The target is a polymerase nucleotidyl transferase domain-containing protein from Cyanobacteriota.

Target sequence: MPPSLHKGGHKVHTPHTEQIRSDLVSAAPPSSIRERLAALRPDVLELAHRHGASNLRVYGSIATGLEHESSDLDLLVDLSPEHSLLGVISLRQDLEDLLGCSVDVTEETSLHPLIRDEILGQAVVL

Starting binder sequence: PSALAYRLAEYFKGNSREEIIEEFSKLPADSRRRVLEFLMEFFRDDPIIREWYRVFIEYEARRAQ

Modelled complex:
């Protein structure tokens, strides 16, 4: 009966095969978007920098603590003068690949006027 | 519609055709593909985005030759 859900701290193994166990401590259990963002923050900042983005701030459900499994990560950024809006789309996709969730990337000056003050008031520096 | 789609529509209206094509052409191939995928997502929602999708598709077709 090979299927087993046993877990143990001091696992006994056959002497021949103690290396069979591939201990890629790579995968943690699934985590919330907030936890993934915290764990990957340096990578997020580096990726943003490569795309000419800085001053990353989080708003929306993640910033207010109302996130759920299908929540978007809403990011507010500053873009270098040489960066194009078309490049923002590529940044969005790269961040989605990195974080495993939907990402929306917006500049402060491009916020719709009716919501700008609300978003700026809730935004949290990454 | 998403804030980014709205911004793209304004970007397309506020810049010349030549400037927009130049900016698109400067993107790496993978980034150009991501732009097209994004525009396709909103193709039916905004006639300006629909028009630019056609422009970029034609650019990619000529580039592939």
């Amino acid at each position: 009966m090979p299927p087993s859900l046993h877990k143990g701290g001091h696992k006994v193994h056959t002497p021949h095969t103690e290396q069979i166990r591939s201990d890629l401590v790579s995968a943690a259990p699934p985590s919330s978007i907030r936890e993934r963002l915290a764990a990957l923050r340096p990578d997020v900042l580096e990726l943003a920098h490569r795309h000419g983005a800085s001053n990353l701030r989080v708003y929306g459900s993640i910033a207010t603590g109302l996130e759920h499994e299908s929540s978007d990560l809403d990011l507010l950024v500053d873009l270098s003068p040489e960066h194009s809006l078309l490049g923002v789309i590529s940044l969005r996709q790269d961040l989605e690949d990195l974080l495993g969730c939907s990402v929306d990337v917006t500049e402060e000056t491009s916020l719709h006027p009716l919501i700008r003050d609300e978003i700026l008031g809730q935004a949290v520096v990454l | 519609p998403s804030a980014l789609a709205y911004r793209l529509a304004e970007y397309f209206k506020g810049n010349s055709r030549e400037e927009i094509i130049e900016e698109f052409s400067k993107l790496p191939a993978d980034s150009r593909r991501r732009v097209l995928e994004f525009l396709m997502e909103f193709f039916r929602d905004d006639p300006i985005i629909r028009e630019w999708y056609r422009v970029f598709i034609e650019y990619e077709a000529r580039r592939a030759q």

All structures and binding outcomes here come from computation, and none has been measured.

The starting binder is the first template, the best design so far, on which mutations are made. Is changing its phenylalanine 43 to methionine and arginine 44 to glutamate affinity-enhancing, affinity-reducing or affinity-neutral?

Prediction: Affinity-neutral, so the template stays. These helix 3 positions make no lasting contact with the target before or after, which probably explains why even a charge reversal matters little.

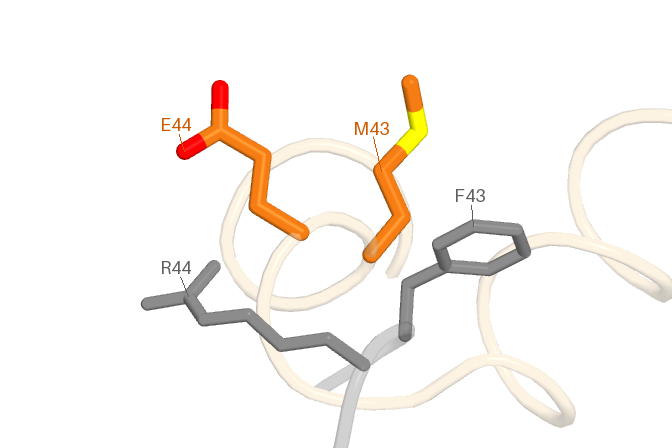
Phenylalanine 43 to methionine and arginine 44 to glutamate, with old side chains gray, new ones orange and no target residue (blue in these close-ups) near enough to draw. The close-ups each come from a single predicted structure, whose polar contacts are dashed; the discussion ignores those that don't recur across predictions.

Does tyrosine 11 to leucine weaken or strengthen the binder's association with the target?

Prediction: It weakens it. In the template, Tyr11 on helix 1 lies against target Leu85 and Leu86, while the variant cannot be placed reliably. Leucine is hydrophobic too, but may lack the ring's reach and breadth.

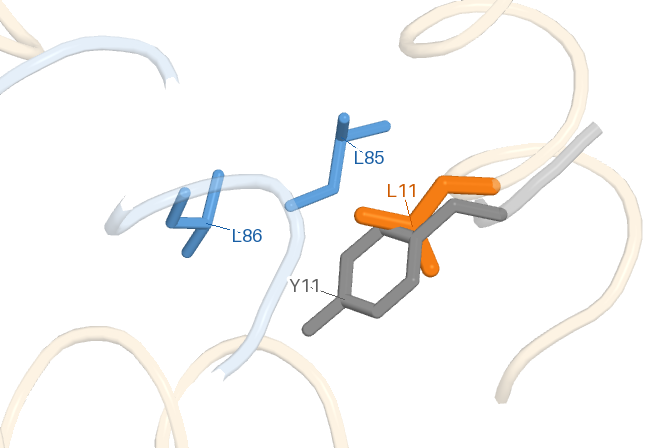
Tyrosine 11 to leucine, with target Leu85 and Leu86.

What is the effect on binding of arginine 34 to tyrosine with glutamate 37 to phenylalanine?

Prediction: Negative. From helix 3, Arg34 rests against target Ser90 and Gln93 and forms salt bridges with Asp94 and Asp97, whereas binder Glu37 only grazes Gln93. The variant's position is uncertain. Losing the positive charge is a plausible cause, though the mutations are not separated.

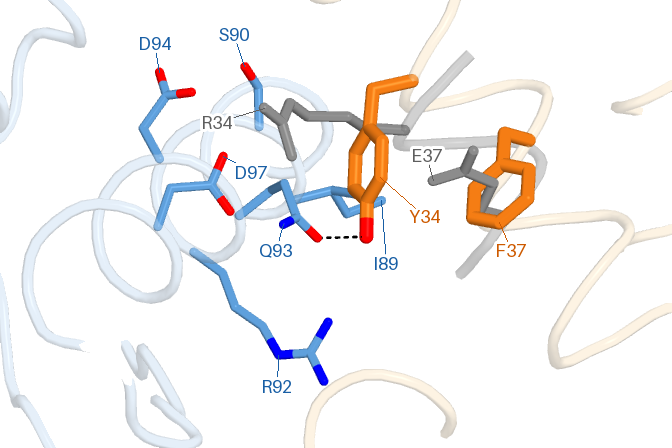
Arginine 34 to tyrosine and glutamate 37 to phenylalanine, with target Ser90, Gln93, Asp94 and Asp97.

Where does the leucine 27 to isoleucine variant stand relative to the template in binding?

Prediction: Behind it. Leu27, in the loop between helices 2 and 3, touches target Leu86, and the variant has no dependable placement. Isoleucine is the same size but branches next to the backbone, which may suit this loop poorly.

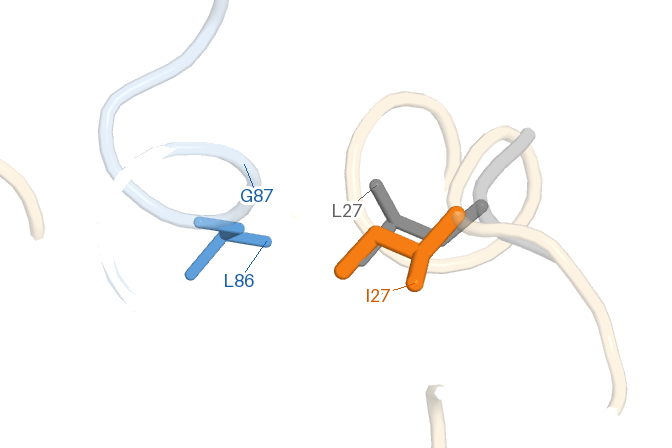
Leucine 27 to isoleucine, overlaid on the template's pose, with target Leu86 and Gly87.

Would one expect leucine 27 to isoleucine plus phenylalanine 56 to tyrosine to bind less well than the template?

Prediction: Yes, far less well, and with no clear binding position. Phe56 on helix 4 just brushes target Leu86. Isoleucine alone costs less, so the added hydroxyl at 56 seems to do further harm, perhaps by disturbing hydrophobic packing.

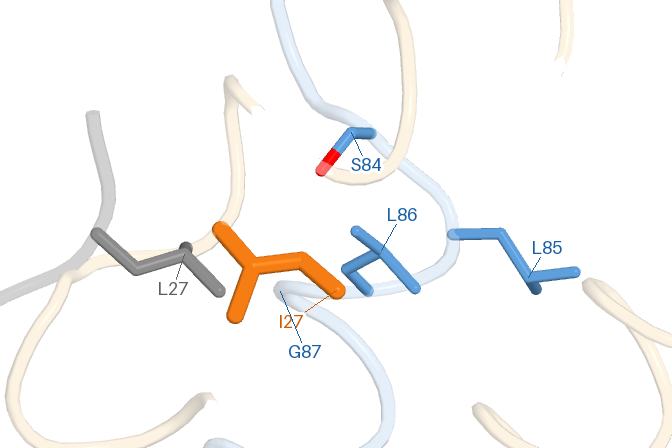
Leucine 27 to isoleucine, overlaid on the template's pose, with target Ser84 through Gly87.

True or false: relative to the template, phenylalanine 38 to leucine favors binding.

Prediction: False; it strongly disfavors binding. Phe38 on helix 3 sits against target Ile89 and Arg92, and the model cannot settle on a position for the variant. A flat ring can cover both a hydrophobic side chain and an arginine's long stem, which the smaller leucine probably cannot.

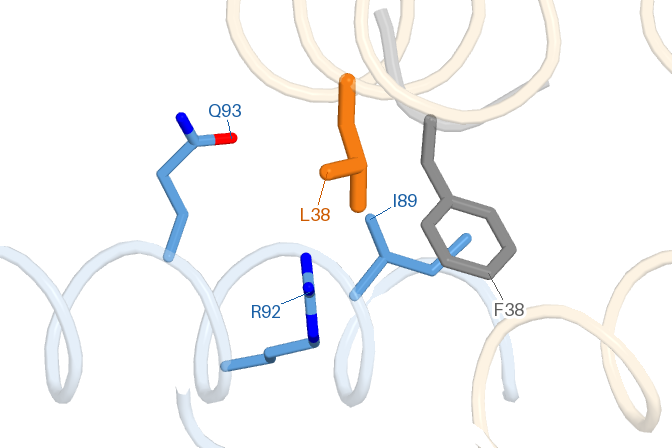
Phenylalanine 38 to leucine, with target Ile89, Arg92 and Gln93.

How would you categorise alanine 3 to proline, phenylalanine 43 to methionine and isoleucine 49 to leucine together: affinity-enhancing, affinity-reducing or affinity-neutral?

Prediction: Affinity-neutral, and the template is unchanged. Ala3 skims target Asp104 and Thr106, while Pro3 settles against Asp104. Proline is often tolerated at the start of a helix, as here. Positions 43 and 49, on helices 3 and 4, make no sustained target contact.

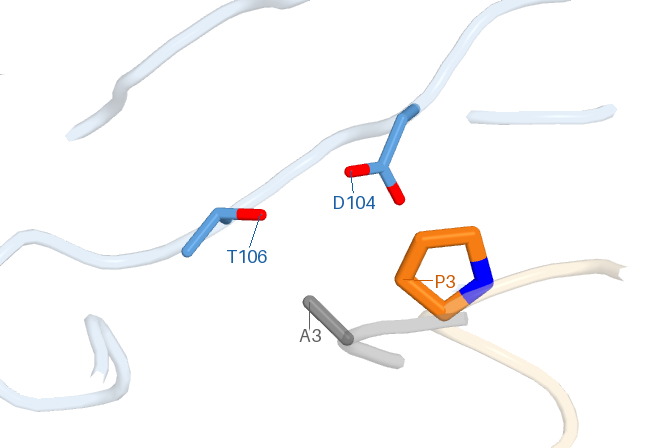
Alanine 3 to proline, with target Asp104 and Thr106.

Do arginine 34 to proline, valine 35 to alanine and glutamate 41 to histidine weaken or strengthen the association?

Prediction: They weaken it greatly, leaving the binder's placement unresolved. In the template, Arg34 supplies salt bridges, Val35 nestles against target Leu86 and Ile89, and Glu41 hardly reaches target Arg92. Proline removes the charge and may distort helix 3, and alanine offers less hydrophobic surface, but the blame cannot be divided.

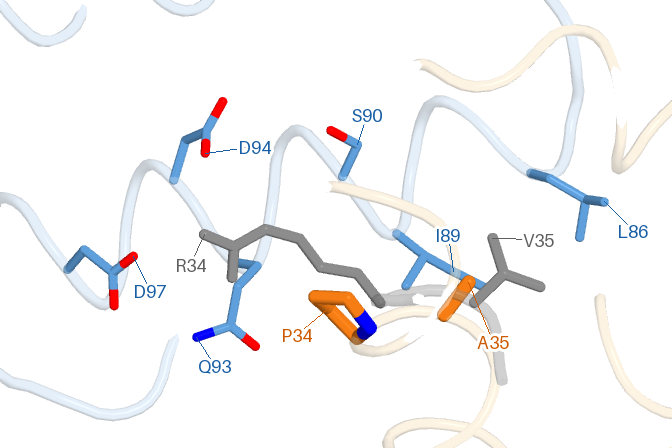
Arginine 34 to proline and valine 35 to alanine, with target Leu86, Ile89, Asp94 and Asp97.

What, is the effect on binding of arginine 7 to aspartate, glutamate 22 to alanine and phenylalanine 24 to tyrosine?

Prediction: Positive, and this variant becomes the template. On helix 1, Arg7 has a salt bridge to target Glu107, a hydrogen bond to Ser110 and contact with Leu85; Asp7 simply rests against Ser110. On helix 2, Tyr24 touches target Leu86 more lightly than Phe24 does, and position 22 stays off the interface.

These local losses do not explain the gain, but changes elsewhere might. Binder Tyr11 now reaches target Ser84, Phe12 meets Leu86, and Arg34 hydrogen-bonds to the backbone of Ser90. Binder Asp30 also no longer sits near the like charge of target Asp94. The binder may be seated better, though no single mutation can be credited.

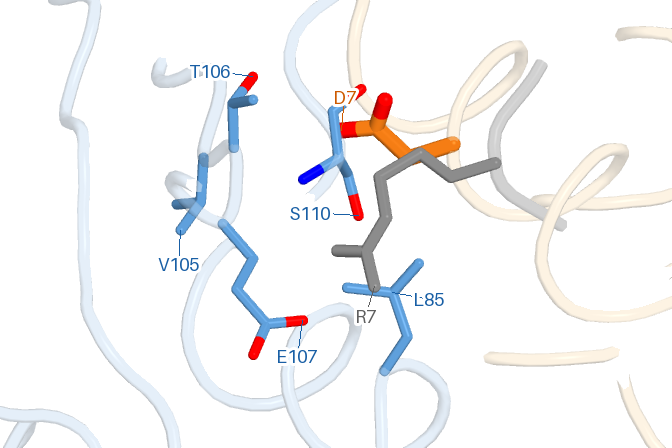
Arginine 7 to aspartate, with target Leu85, Thr106, Glu107 and Ser110.

Where does tyrosine 11 to alanine with isoleucine 20 to leucine stand against the new template?

Prediction: Far behind, with no trustworthy binding position. Tyr11 spans target Ser84, Leu85 and Leu86, while Ile20 on helix 2 only skirts Leu86. Given the earlier result with leucine at 11, losing the ring is the likelier cause.

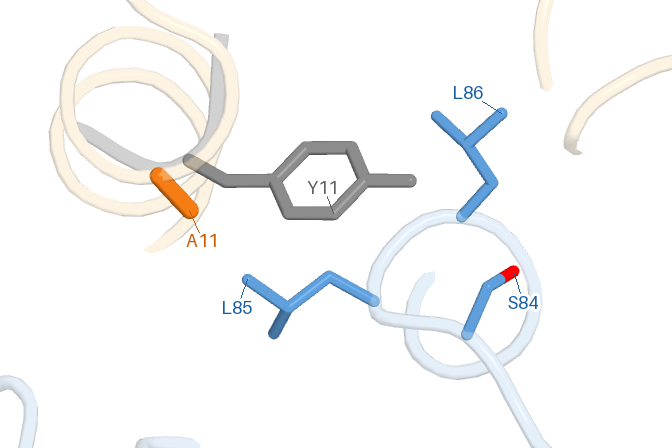
Tyrosine 11 to alanine, with target Ser84, Leu85 and Leu86.

Should the leucine 4 to methionine variant be expected to bind less well than the template?

Prediction: Yes, much weaker binding is expected. Leu4 on helix 1 fits against target Val88 and Ile89, and its backbone hydrogen-bonds to Asp104. Met4 lies against Ile89 and Arg92 instead, without that bond. Binder Tyr24 gains contact with Leu86, but Asp7 leaves Ser110, Phe56 leaves Leu86, and Arg34 loses a hydrogen bond to Ser90. The longer, more flexible side chain appears to shift the wider interface.

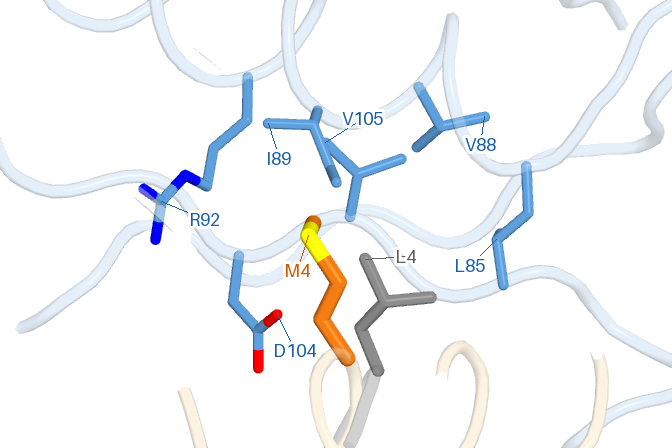
Leucine 4 to methionine, with target Val88, Ile89, Arg92 and Asp104.

True or false: phenylalanine 56 to tryptophan favors binding over the template.

Prediction: False; it disfavors binding heavily. Phe56 leans on target Leu86 in this template, and the variant's placement is unreliable. As with tyrosine earlier, a larger, more polar ring may not fit here.

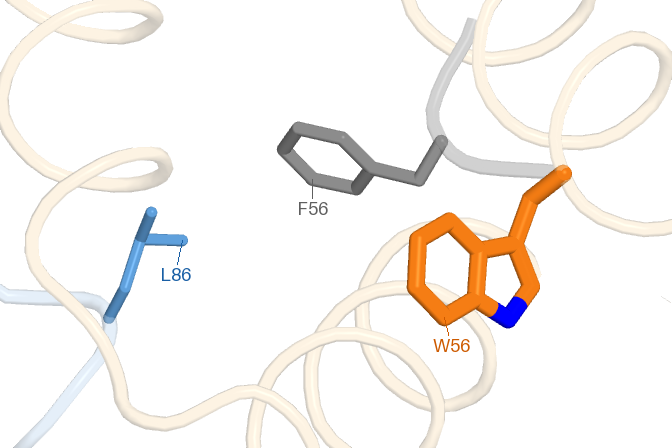
Phenylalanine 56 to tryptophan, overlaid on the template's pose, with target Leu86.

Is phenylalanine 12 to isoleucine with glutamate 23 to alanine affinity-enhancing, affinity-reducing or affinity-neutral?

Prediction: Strongly affinity-reducing, with no settled binding position. In the template, Phe12 on helix 1 contacts target Leu86, and Glu23 on helix 2 contacts target Ser84. Both replacements are smaller, and either could leave this patch less well covered.

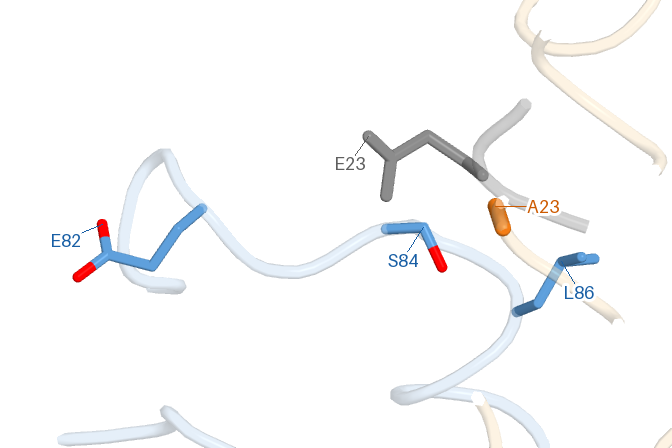
Glutamate 23 to alanine, with target Glu82, Ser84 and Leu86.

Is the association weakened or strengthened by leucine 4 to phenylalanine, leucine 27 to tyrosine and arginine 34 to serine?

Prediction: Weakened severely, and the model cannot place the variant with confidence. Bulky rings replace the leucines that meet target Val88, Ile89 and Leu86, while serine cannot reproduce Arg34's salt bridge to target Asp94. Any of these could be responsible.

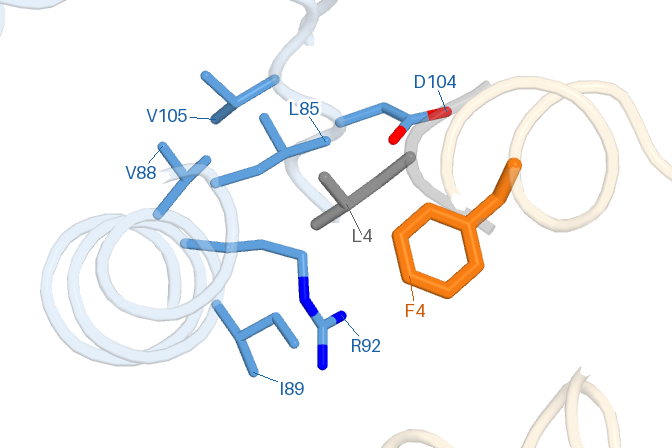
Leucine 4 to phenylalanine, overlaid on the template's pose, with target Val88, Ile89 and Asp104.

How does leucine 4 to methionine with tyrosine 6 to histidine affect binding?

Prediction: Negatively, by a wide margin, and the binding position is uncertain. Tyr6 on helix 1 has only a glancing contact with target His112. Methionine at 4 is very costly alone, so it could account for the loss; histidine does not rescue it.

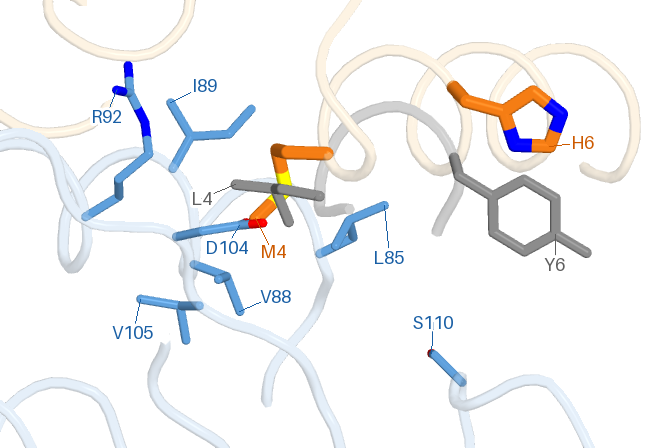
Leucine 4 to methionine and tyrosine 6 to histidine, with target Val88, Ile89, Asp104 and Ser110.

Where does aspartate 7 to glutamate leave binding relative to the template?

Prediction: Behind it. Both side chains touch target Ser110, but with glutamate, binder Phe12 and Phe56 lose contact with Leu86, and Arg34 gives up a hydrogen bond to Ser90. The charge is unchanged, so the extra length may be nudging the binder out of position.

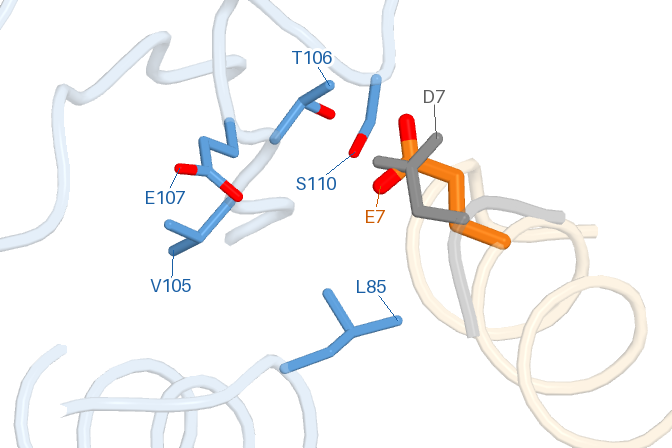
Aspartate 7 to glutamate, with target Leu85, Thr106, Glu107 and Ser110.

Would one anticipate weaker binding than the template's from glutamate 23 to aspartate?

Prediction: No, better binding is anticipated, and this becomes the template. Asp23 keeps the contact with target Ser84, while binder Tyr24 closes on Leu86 and Phe56 comes away from it. The shorter acid may let helix 2 sit more snugly, although this exchange of contacts does not fully explain the gain.

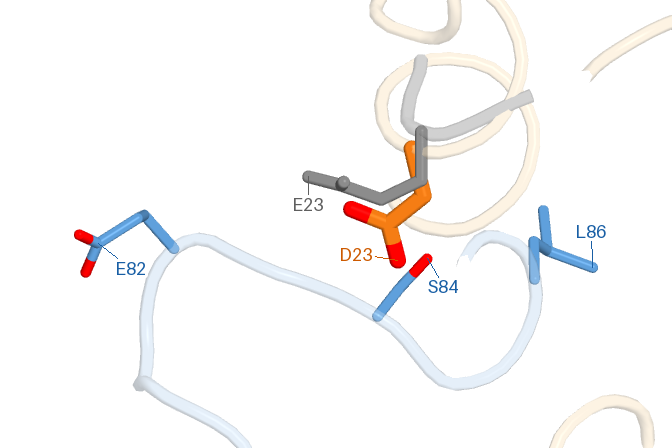
Glutamate 23 to aspartate, with target Glu82, Ser84 and Leu86.

True or false: relative to the template, alanine 9 to glutamate with leucine 27 to glutamate favors binding.

Prediction: True, and both mutations are carried forward. Position 9 on helix 1 makes no lasting target contact either way. Glu27 still meets target Leu86, probably through its carbon stem, and unlike isoleucine it has no branch beside the backbone. Binder Phe12 loses contact with Leu86 and Ser31 its hydrogen bond to Ser90, so the contacts leave the improvement unexplained.

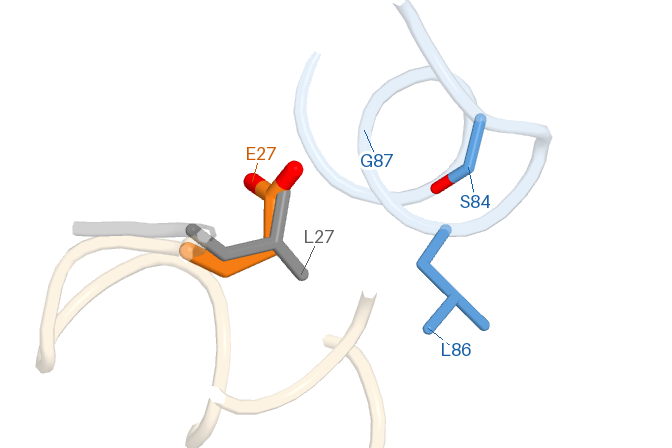
Leucine 27 to glutamate, with target Ser84, Leu86 and Gly87.

Which describes tyrosine 11 to valine with arginine 34 to asparagine: affinity-enhancing, affinity-reducing or affinity-neutral?

Prediction: Sharply affinity-reducing, with no reliable placement, so the template stays. Valine is probably too small to cover target Ser84 through Leu86 as Tyr11 does. Asparagine is short and neutral, unable to replace Arg34's salt bridges to target Asp94 and Asp97. Their separate costs are unknown.

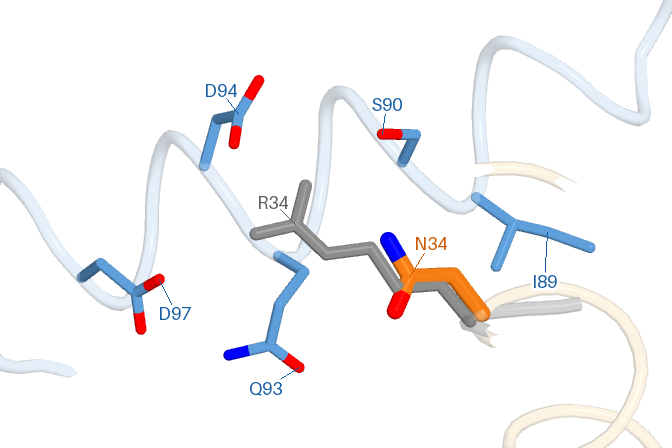
Arginine 34 to asparagine, overlaid on the template's pose, with target Ser90, Gln93, Asp94 and Asp97.

The best design overall is this last template, carrying Asp7, Glu9, Ala22, Asp23, Tyr24 and Glu27. It is predicted to bind far better than the starting binder, and its interface is modelled with confidence.

Final binder sequence: PSALAYDLEEYFKGNSREEIIADYSKEPADSRRRVLEFLMEFFRDDPIIREWYRVFIEYEARRAQ

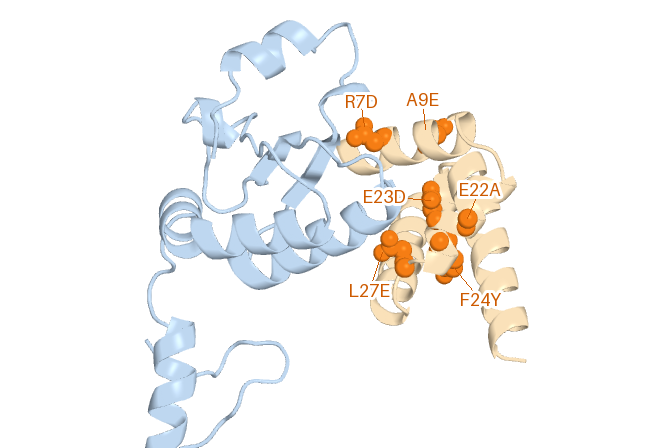
The final complex, with the target pale blue, the binder pale orange and side chains that differ from the start as orange spheres.

The predictions favor a binder that closely covers the target's hydrophobic Leu85, Leu86, Val88 and Ile89. Single mutations support leucine at binder position 4, tyrosine at 11 and phenylalanine at 38. Leu8 and Val35 share this surface, and Tyr24 and Glu27 flank target Leu86, though none is tested by itself.

At the polar edges, the predictions favor aspartate over glutamate at 7, where it finally hydrogen-bonds to target Thr106, and at 23, beside target Ser84. The backbones of binder Ala3 and Leu4 hydrogen-bond to target Asp104. Position 34 appears to need arginine's length and charge to reach target Ser90, Asp94 and Asp97, although it is only ever changed alongside other residues.

The predictions argue against smaller side chains at 11 or 38, methionine at 4, isoleucine at 27 and larger rings at 56. Positions 43, 44 and 49 tolerate the mutations tried, but at the interface even a conservative swap can carry a large predicted cost.